# A Nanobody on a Helical Arginine-Leucine Face: A Walk Through the Changes

The target is a DUF1257 domain-containing protein from an unclassified *Synechococcus*, and the sequence may be one domain of it. The binder is a nanobody, a single antibody domain with three binding loops, CDR1 to CDR3. Both chains are numbered sequentially from their first residue.

Target: MFDKAGIQTVSHLSILPTALTDLDRLASVLVAQGYRVEREGRLIGFAGESLRFDLKATSCAGIHFAWRRSASGPQLELIADLERQGASDTYQPRLQRILRLYALSQALDEVEASPALKDVCAC

Starting binder: EVQLVESGGGLVQAGGSLRLFCAASGFTASEYDIAWLRQAPGKRREWVALITSDGIKLYADSVKDRFTISRDNAKNTVSLQMNSLKPEDTAIYFCARFEGLTASLWGQGTQVTVSS

No laboratory measurement stands behind this talk: the structures, and every verdict on binding, are computational predictions.

The site was mostly helical. Target residues A32, L101, L104, A107, L108 and V111 offered a greasy surface, with the positive charges of R97 and R100 beside it and the acids D109 and E112 at another edge. In the starting model, binder D33 in CDR1 formed a salt bridge with R100, and D54 in CDR2 formed one with R97. Binder L50, I56 and L58 in CDR2, with F98 and L101 in CDR3, covered the greasy part. From the framework, L37 and W106 packed on V111, E46 lay against E112, and W47 packed on L108 and E112 while hydrogen bonding to D109 and E112.

Each candidate below was compared with the parent, the best design up to that moment.

## A35Y + I56L + L58H

The first candidate changed three binder residues. A35 in CDR1 only grazed L108. In CDR2, I56 packed on A32, Q33 and L101, and L58 packed on A32. The changes brought in a large aromatic, a reshaped greasy side chain and a polar ring.

The modelled interface deteriorated, so the starting design remained the parent. The binder settled into a different pose, in which L56 had no lasting contact and both Y35 and H58 merely brushed R100. The likely cost was lost greasy packing around A32, though the three changes cannot be separated.

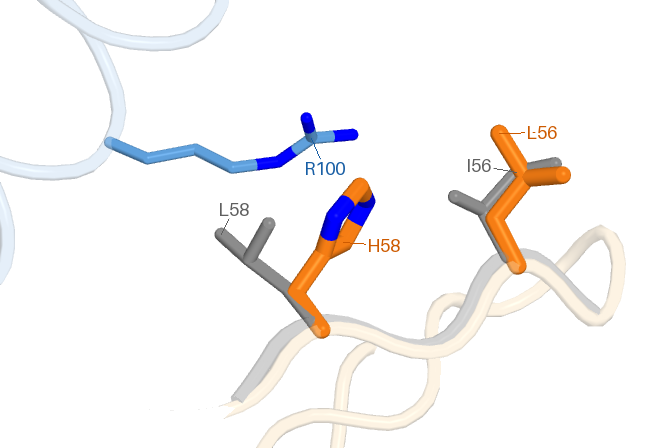
Close-up of I56L and L58H near target R100, with the old binder laid onto the new pose; old side chains are gray, new ones orange and target residues blue. The close-ups each come from a single predicted structure, whose polar contacts are dashed; some don't hold up in repeat predictions, and the text doesn't count them.

## S53Y

This candidate made one change in CDR2. S53, small and polar, had little more than a passing contact with R100. Tyrosine offered a much larger aromatic side chain.

The change was predicted to be advantageous, and S53Y was carried forward into the parent. Y53 now packed on R100. An aromatic ring can sit favorably against a positively charged arginine, which probably explains the gain; here the change stood alone, so the credit is its own.

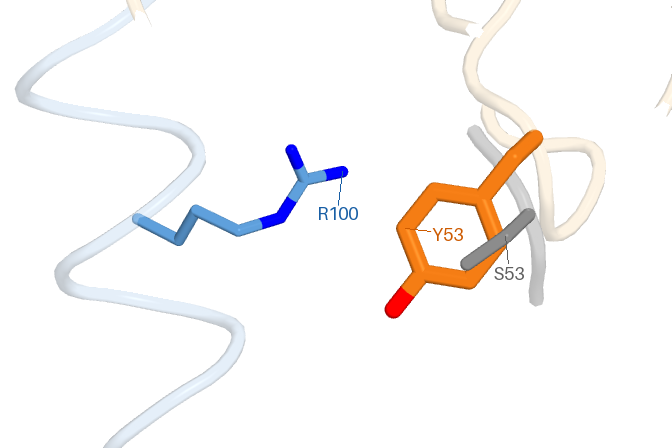
Close-up of S53Y beside target R100.

## L50S + L58M

Both changes were in CDR2. L50 packed on L104 and L108, while L58 now made only light contact with S28, A32 and S105. Serine is small and polar; methionine is greasy and flexible.

The pair was predicted to be severely damaging, and the parent kept both leucines. The model could not place this candidate reliably, so its new contacts cannot be read. Putting a polar serine where leucine had met two target leucines is a plausible cause, but the share due to L58M is unknown.

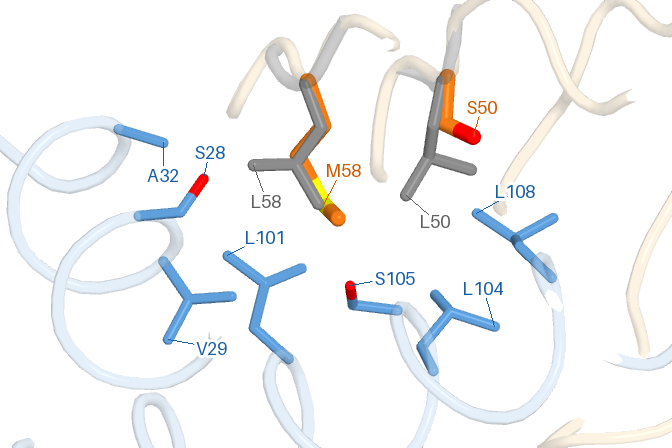
Close-up of L50S and L58M, with the variant laid onto the earlier design's pose, near target S28, V29, A32, L101, L104, S105 and L108.

## Y53E + S104W

Here Y53, packed on R100, became an acid, and S104 in CDR3, which had no steady contact with the target, became a bulky tryptophan.

Binding was predicted to weaken greatly, and neither change was kept. Yet the new residues made contacts of their own: E53 packed on R100 and formed a salt bridge with it, and W104 packed on A107, L108 and V111. Meanwhile the pose shifted, F98 lost L108, and L101 lost A103 and L104. The new contacts may have come at the expense of the established greasy packing.

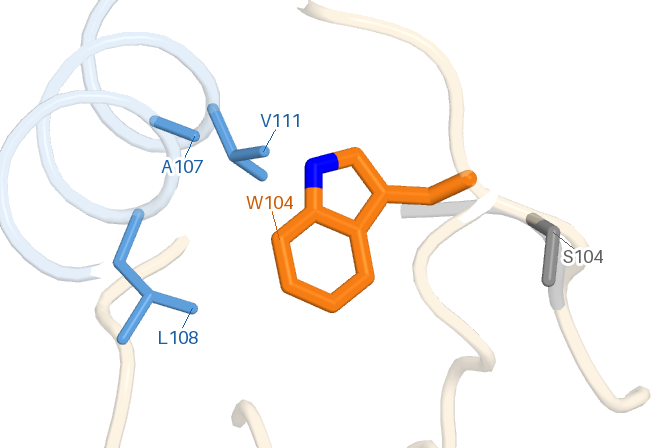
Close-up of S104W beside target A107, L108 and V111.

## D54E + G55D + F98W

Two changes fell in CDR2 and one in CDR3. In the current parent, D54 lightly touched R97 and R100, G55 touched nothing steadily, and F98 packed on L104, L108 and V111.

The modelled interface improved, and all three changes joined the parent. E54 packed on R97 and formed salt bridges with both arginines. W98 kept its earlier partners and added A107, I56 gained L101, and D55 still had no steady contact. The longer acid probably reached the arginines better, but the trio leaves each change's share open.

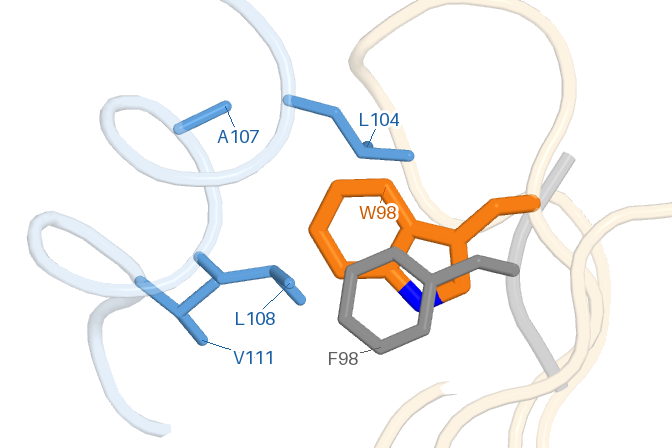
Close-up of F98W beside target L104, A107, L108 and V111.

## E54D + W98F + S104T

This candidate returned two positions to their earlier residues and added a small change at S104, which still lacked a steady partner. E54 was bridging R97 and R100, and W98 was packing on L104, A107, L108 and V111.

The combination was predicted to weaken binding, so E54, W98 and S104 stayed in the parent. D54 kept a salt bridge with R97 but lost the one with R100; F98 kept only L108 and V111; T104 found no steady contact. A shorter acid with less reach may have contributed, although the changes were not tested apart.

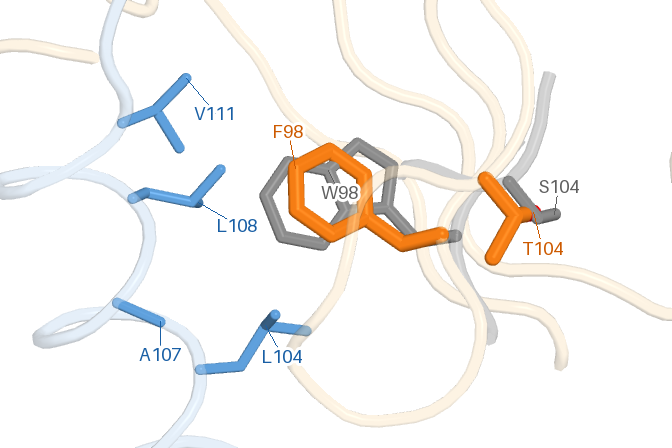
Close-up of W98F and S104T near target L104, A107, L108 and V111.

## T52V + I56V

Both residues sat in CDR2. T52 made slight contact with R100 and L101, and I56 packed on A32, Q33, R97 and L101. Each became valine, which is greasy and, compared with isoleucine, a little shorter.

The pair was predicted to be very damaging, and the parent was unchanged. V56 held A32 and Q33 but lost R97 and L101. V52 still only skimmed its surroundings, and neighboring Y53 lost its packing on R100. Isoleucine's extra bulk may have mattered, but the loss belongs to the pair.

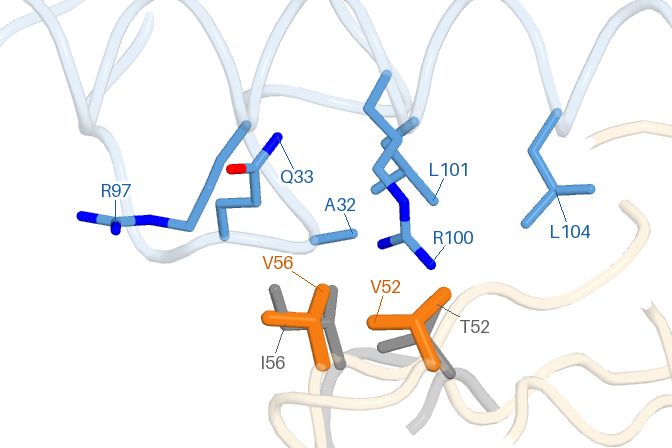
Close-up of T52V and I56V near target A32, Q33, R97, R100, L101 and L104.

## Y53R + G100T + L101M

Y53 packed on R100. In CDR3, G100 lightly touched L104, and L101 packed on A103, L104 and A107.

The modelled interface deteriorated sharply, and none of the three changes was adopted. R53 lay close to R100, placing two positive charges together, a likely source of repulsion. M101 kept only A107, and D33 lost its packing on L104. New packing by T52 on L101, and by framework I92 on C121, did not rescue the prediction.

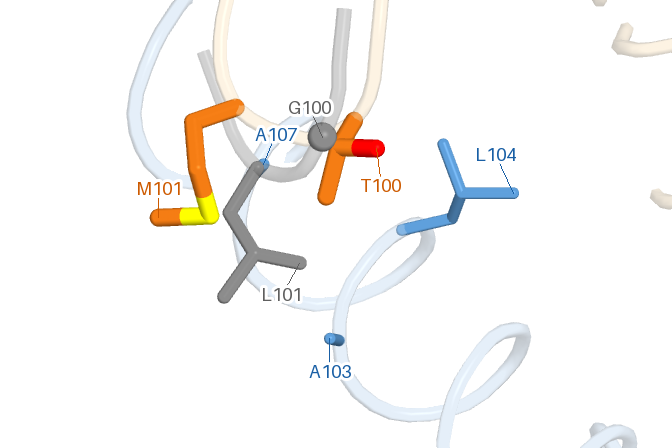
Close-up of G100T and L101M near target A103, L104 and A107.

## T52L + Y53V

These neighbors in CDR2 both became greasy. T52 had brushed R100 and L101, and Y53 had packed on R100.

The pair was predicted to weaken binding greatly, and the parent kept T52 and Y53. L52 did gain packing on L101, but V53 had no steady contact at all and I56 lost L101. Valine lacks the aromatic ring that had covered R100, a probable part of the cost.

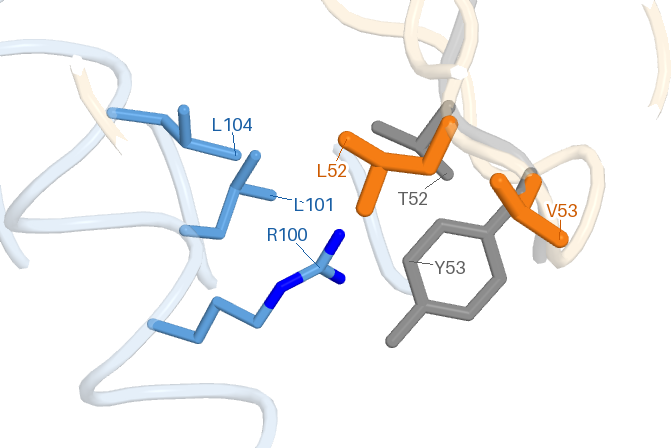
Close-up of T52L and Y53V near target R100, L101 and L104.

## D33Y + I56E + W98I

This candidate altered all three CDRs. D33 held a salt bridge with R100 and packed on L104; I56 packed on A32, Q33, R97 and L101; W98 packed on L104, A107, L108 and V111.

It was predicted to be highly damaging, so the parent stayed as it was. With no trustworthy placement from the model, the new contacts remain unknown. Removing the acid at 33 and burying a charge at 56 are both plausible problems, but this candidate cannot divide the blame.

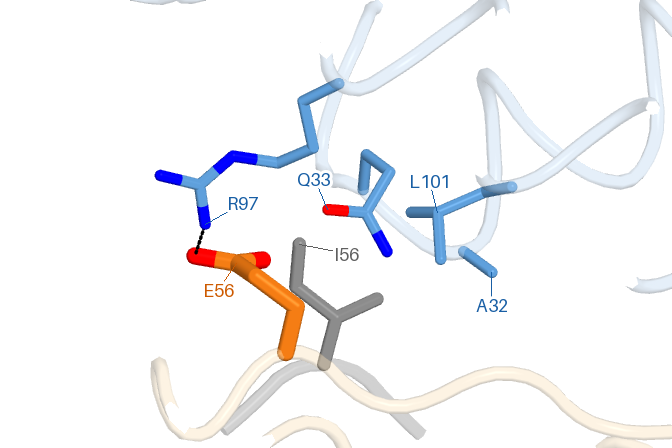
Close-up of I56E near target A32, Q33, R97 and L101.

## K57T

One change, in CDR2: K57 made only light contact with A32, and threonine is shorter and uncharged.

The change was predicted to be tolerated, with binding about level, and the parent kept K57. T57 touched A32 just as lightly. A side chain with so little contact probably had little to lose.

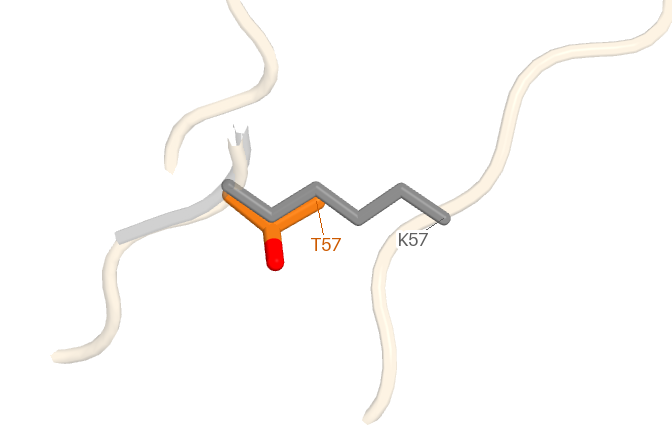
Close-up of K57T, with no target residue close enough to be drawn.

## L50V + S104D

L50 in CDR2 packed on L104 and L108, and S104 in CDR3 had no steady contact. Valine kept position 50 greasy but smaller; aspartate put a negative charge at 104.

The pair was predicted to strengthen binding, and both changes entered the parent. V50 packed on L108 alone, and D104 just touched V120. These contacts do not explain the improvement, nor do they show which change brought it.

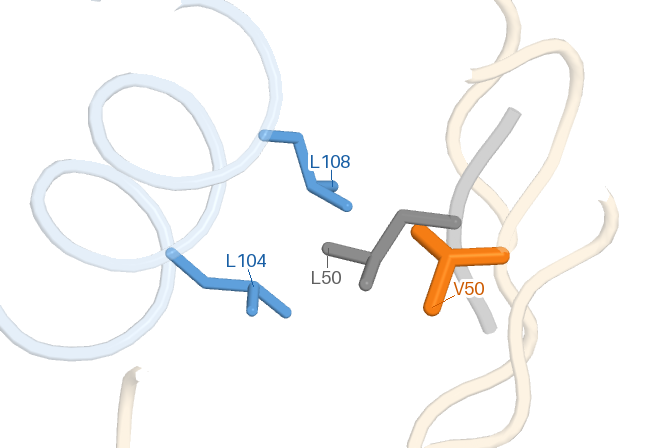
Close-up of L50V beside target L104 and L108.

## W98Y

This single CDR3 change exchanged one aromatic for another. W98 packed on L104, A107, L108 and V111.

Predicted binding was essentially unchanged, and W98 stayed in the parent. Y98 packed only on L108, so the listed contacts would have suggested a loss that the prediction did not show. An aromatic ring may be what the position chiefly needs.

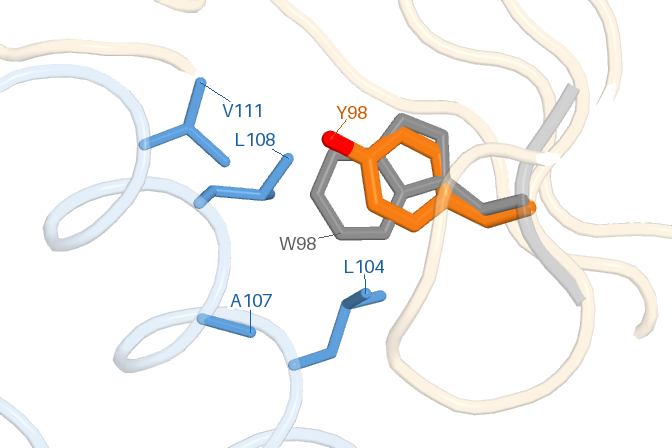
Close-up of W98Y near target L104, A107, L108 and V111.

## E54I + I56E + W98M

In CDR2, this candidate put a greasy residue at 54 and an acid at 56. E54 packed on R97 and bridged R100, I56 packed on A32, Q33 and L101, and W98 spanned L104, A107, L108 and V111.

The modelled interface deteriorated badly, and the parent did not change. E56 formed salt bridges with both R97 and R100, while I54 only grazed R100. M98 kept L104 and L108, and L58 gained L101. The acid's new bridges evidently did not compensate for the combined changes, perhaps because greasy contacts with A32 and Q33 were gone.

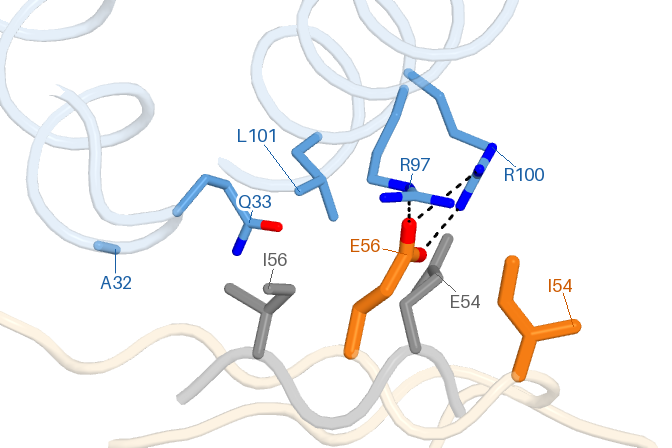
Close-up of E54I and I56E near target A32, Q33, R97, R100 and L101.

## D33F + W98Y

D33 in CDR1 formed a salt bridge with R100 and packed on L104. W98 packed on its four greasy partners, and its change to tyrosine had already been seen alone in this parent.

Together the changes were predicted to be severely damaging, and both were left out. F33 still packed on L104 but could not form the salt bridge; Y53 also lost R100. E54 gained a bridge to R97 and I56 gained packing there. Because W98Y alone was neutral, D33F probably carried most of the cost, consistent with losing a negative charge beside R100.

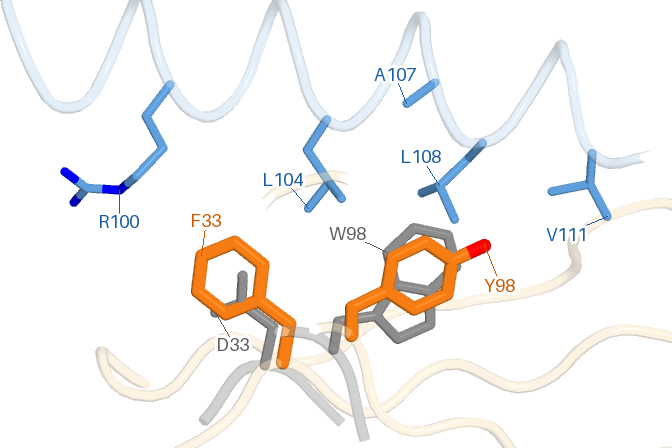
Close-up of D33F and W98Y near target R100, L104, A107, L108 and V111.

## T52N + I56L + G100L

T52 lightly touched R100 and L104, I56 packed on A32, Q33 and L101, and CDR3's G100 brushed L104.

The trio was predicted to weaken binding greatly, and the parent stood. L56 packed on R97 instead of its three former partners, N52 only grazed L101, and L100 had no steady contact. E54 exchanged its R100 bridge for one with R97, and L101 lost A107. Some contacts were gained, including a W47 backbone hydrogen bond to E112, but disrupted packing around I56 is a reasonable suspect.

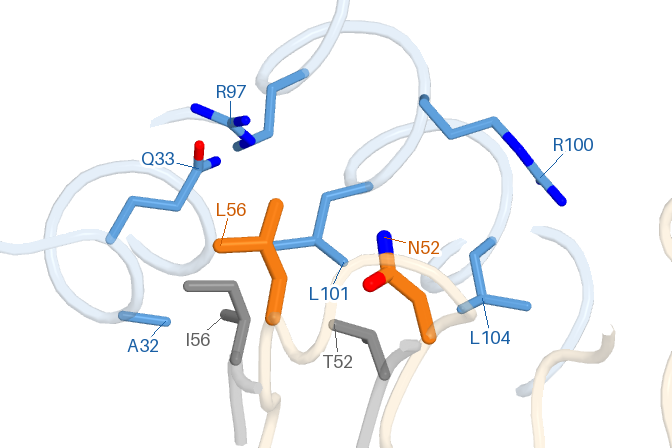
Close-up of T52N and I56L near target A32, Q33, R97, R100, L101 and L104.

## The design that remained

The overall best was the parent carrying S53Y, D54E, G55D, F98W, L50V and S104D. It was predicted to bind far better than the starting design, with a confidently modelled interface.

Final binder: EVQLVESGGGLVQAGGSLRLFCAASGFTASEYDIAWLRQAPGKRREWVAVITYEDIKLYADSVKDRFTISRDNAKNTVSLQMNSLKPEDTAIYFCARWEGLTADLWGQGTQVTVSS

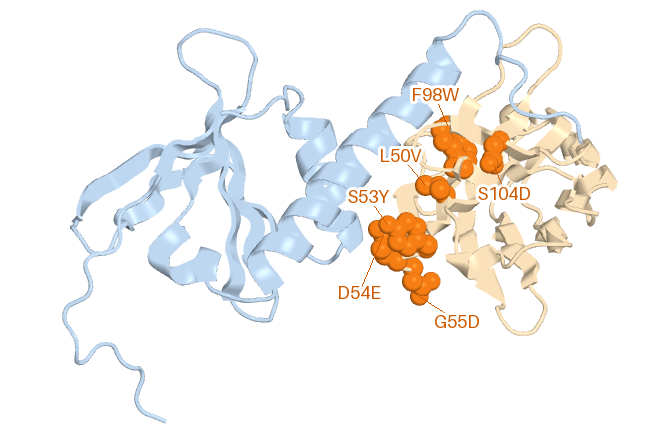
The whole final complex, with the target pale blue, the binder pale orange, and the side chains that differ from the start shown as orange spheres.

## What this target wants from a binder

The predictions favor negative charge facing the two arginines. An acid at 33 is the best supported, for R100; glutamate at 54 looks preferable to aspartate or isoleucine, though those comparisons came with other changes. At 53 they favor tyrosine against R100. Arginine, glutamate and valine there all appeared in losing combinations, so a salt bridge alone was no guarantee.

Position 56 favors isoleucine, lying against A32, Q33 and L101. Leucine, valine and glutamate all appeared in weaker candidates, always in company. Position 50 seems to want a modest greasy residue: valine came with a gain, serine with a large loss. Position 98 favors an aromatic; tryptophan and tyrosine were about equal, while methionine and isoleucine appeared only in losing sets. Leucine at 101 is worth keeping for A103, L104 and A107, though its one replacement was not tested alone.

T52 is best left alone on this evidence, since valine, leucine and asparagine all accompanied large losses. Position 57 looks permissive. At 104, aspartate came with a gain and tryptophan with a loss, but neither was isolated. Above all, the predictions advise against adding positive charge near R100, or trading the greasy packing for a new contact elsewhere.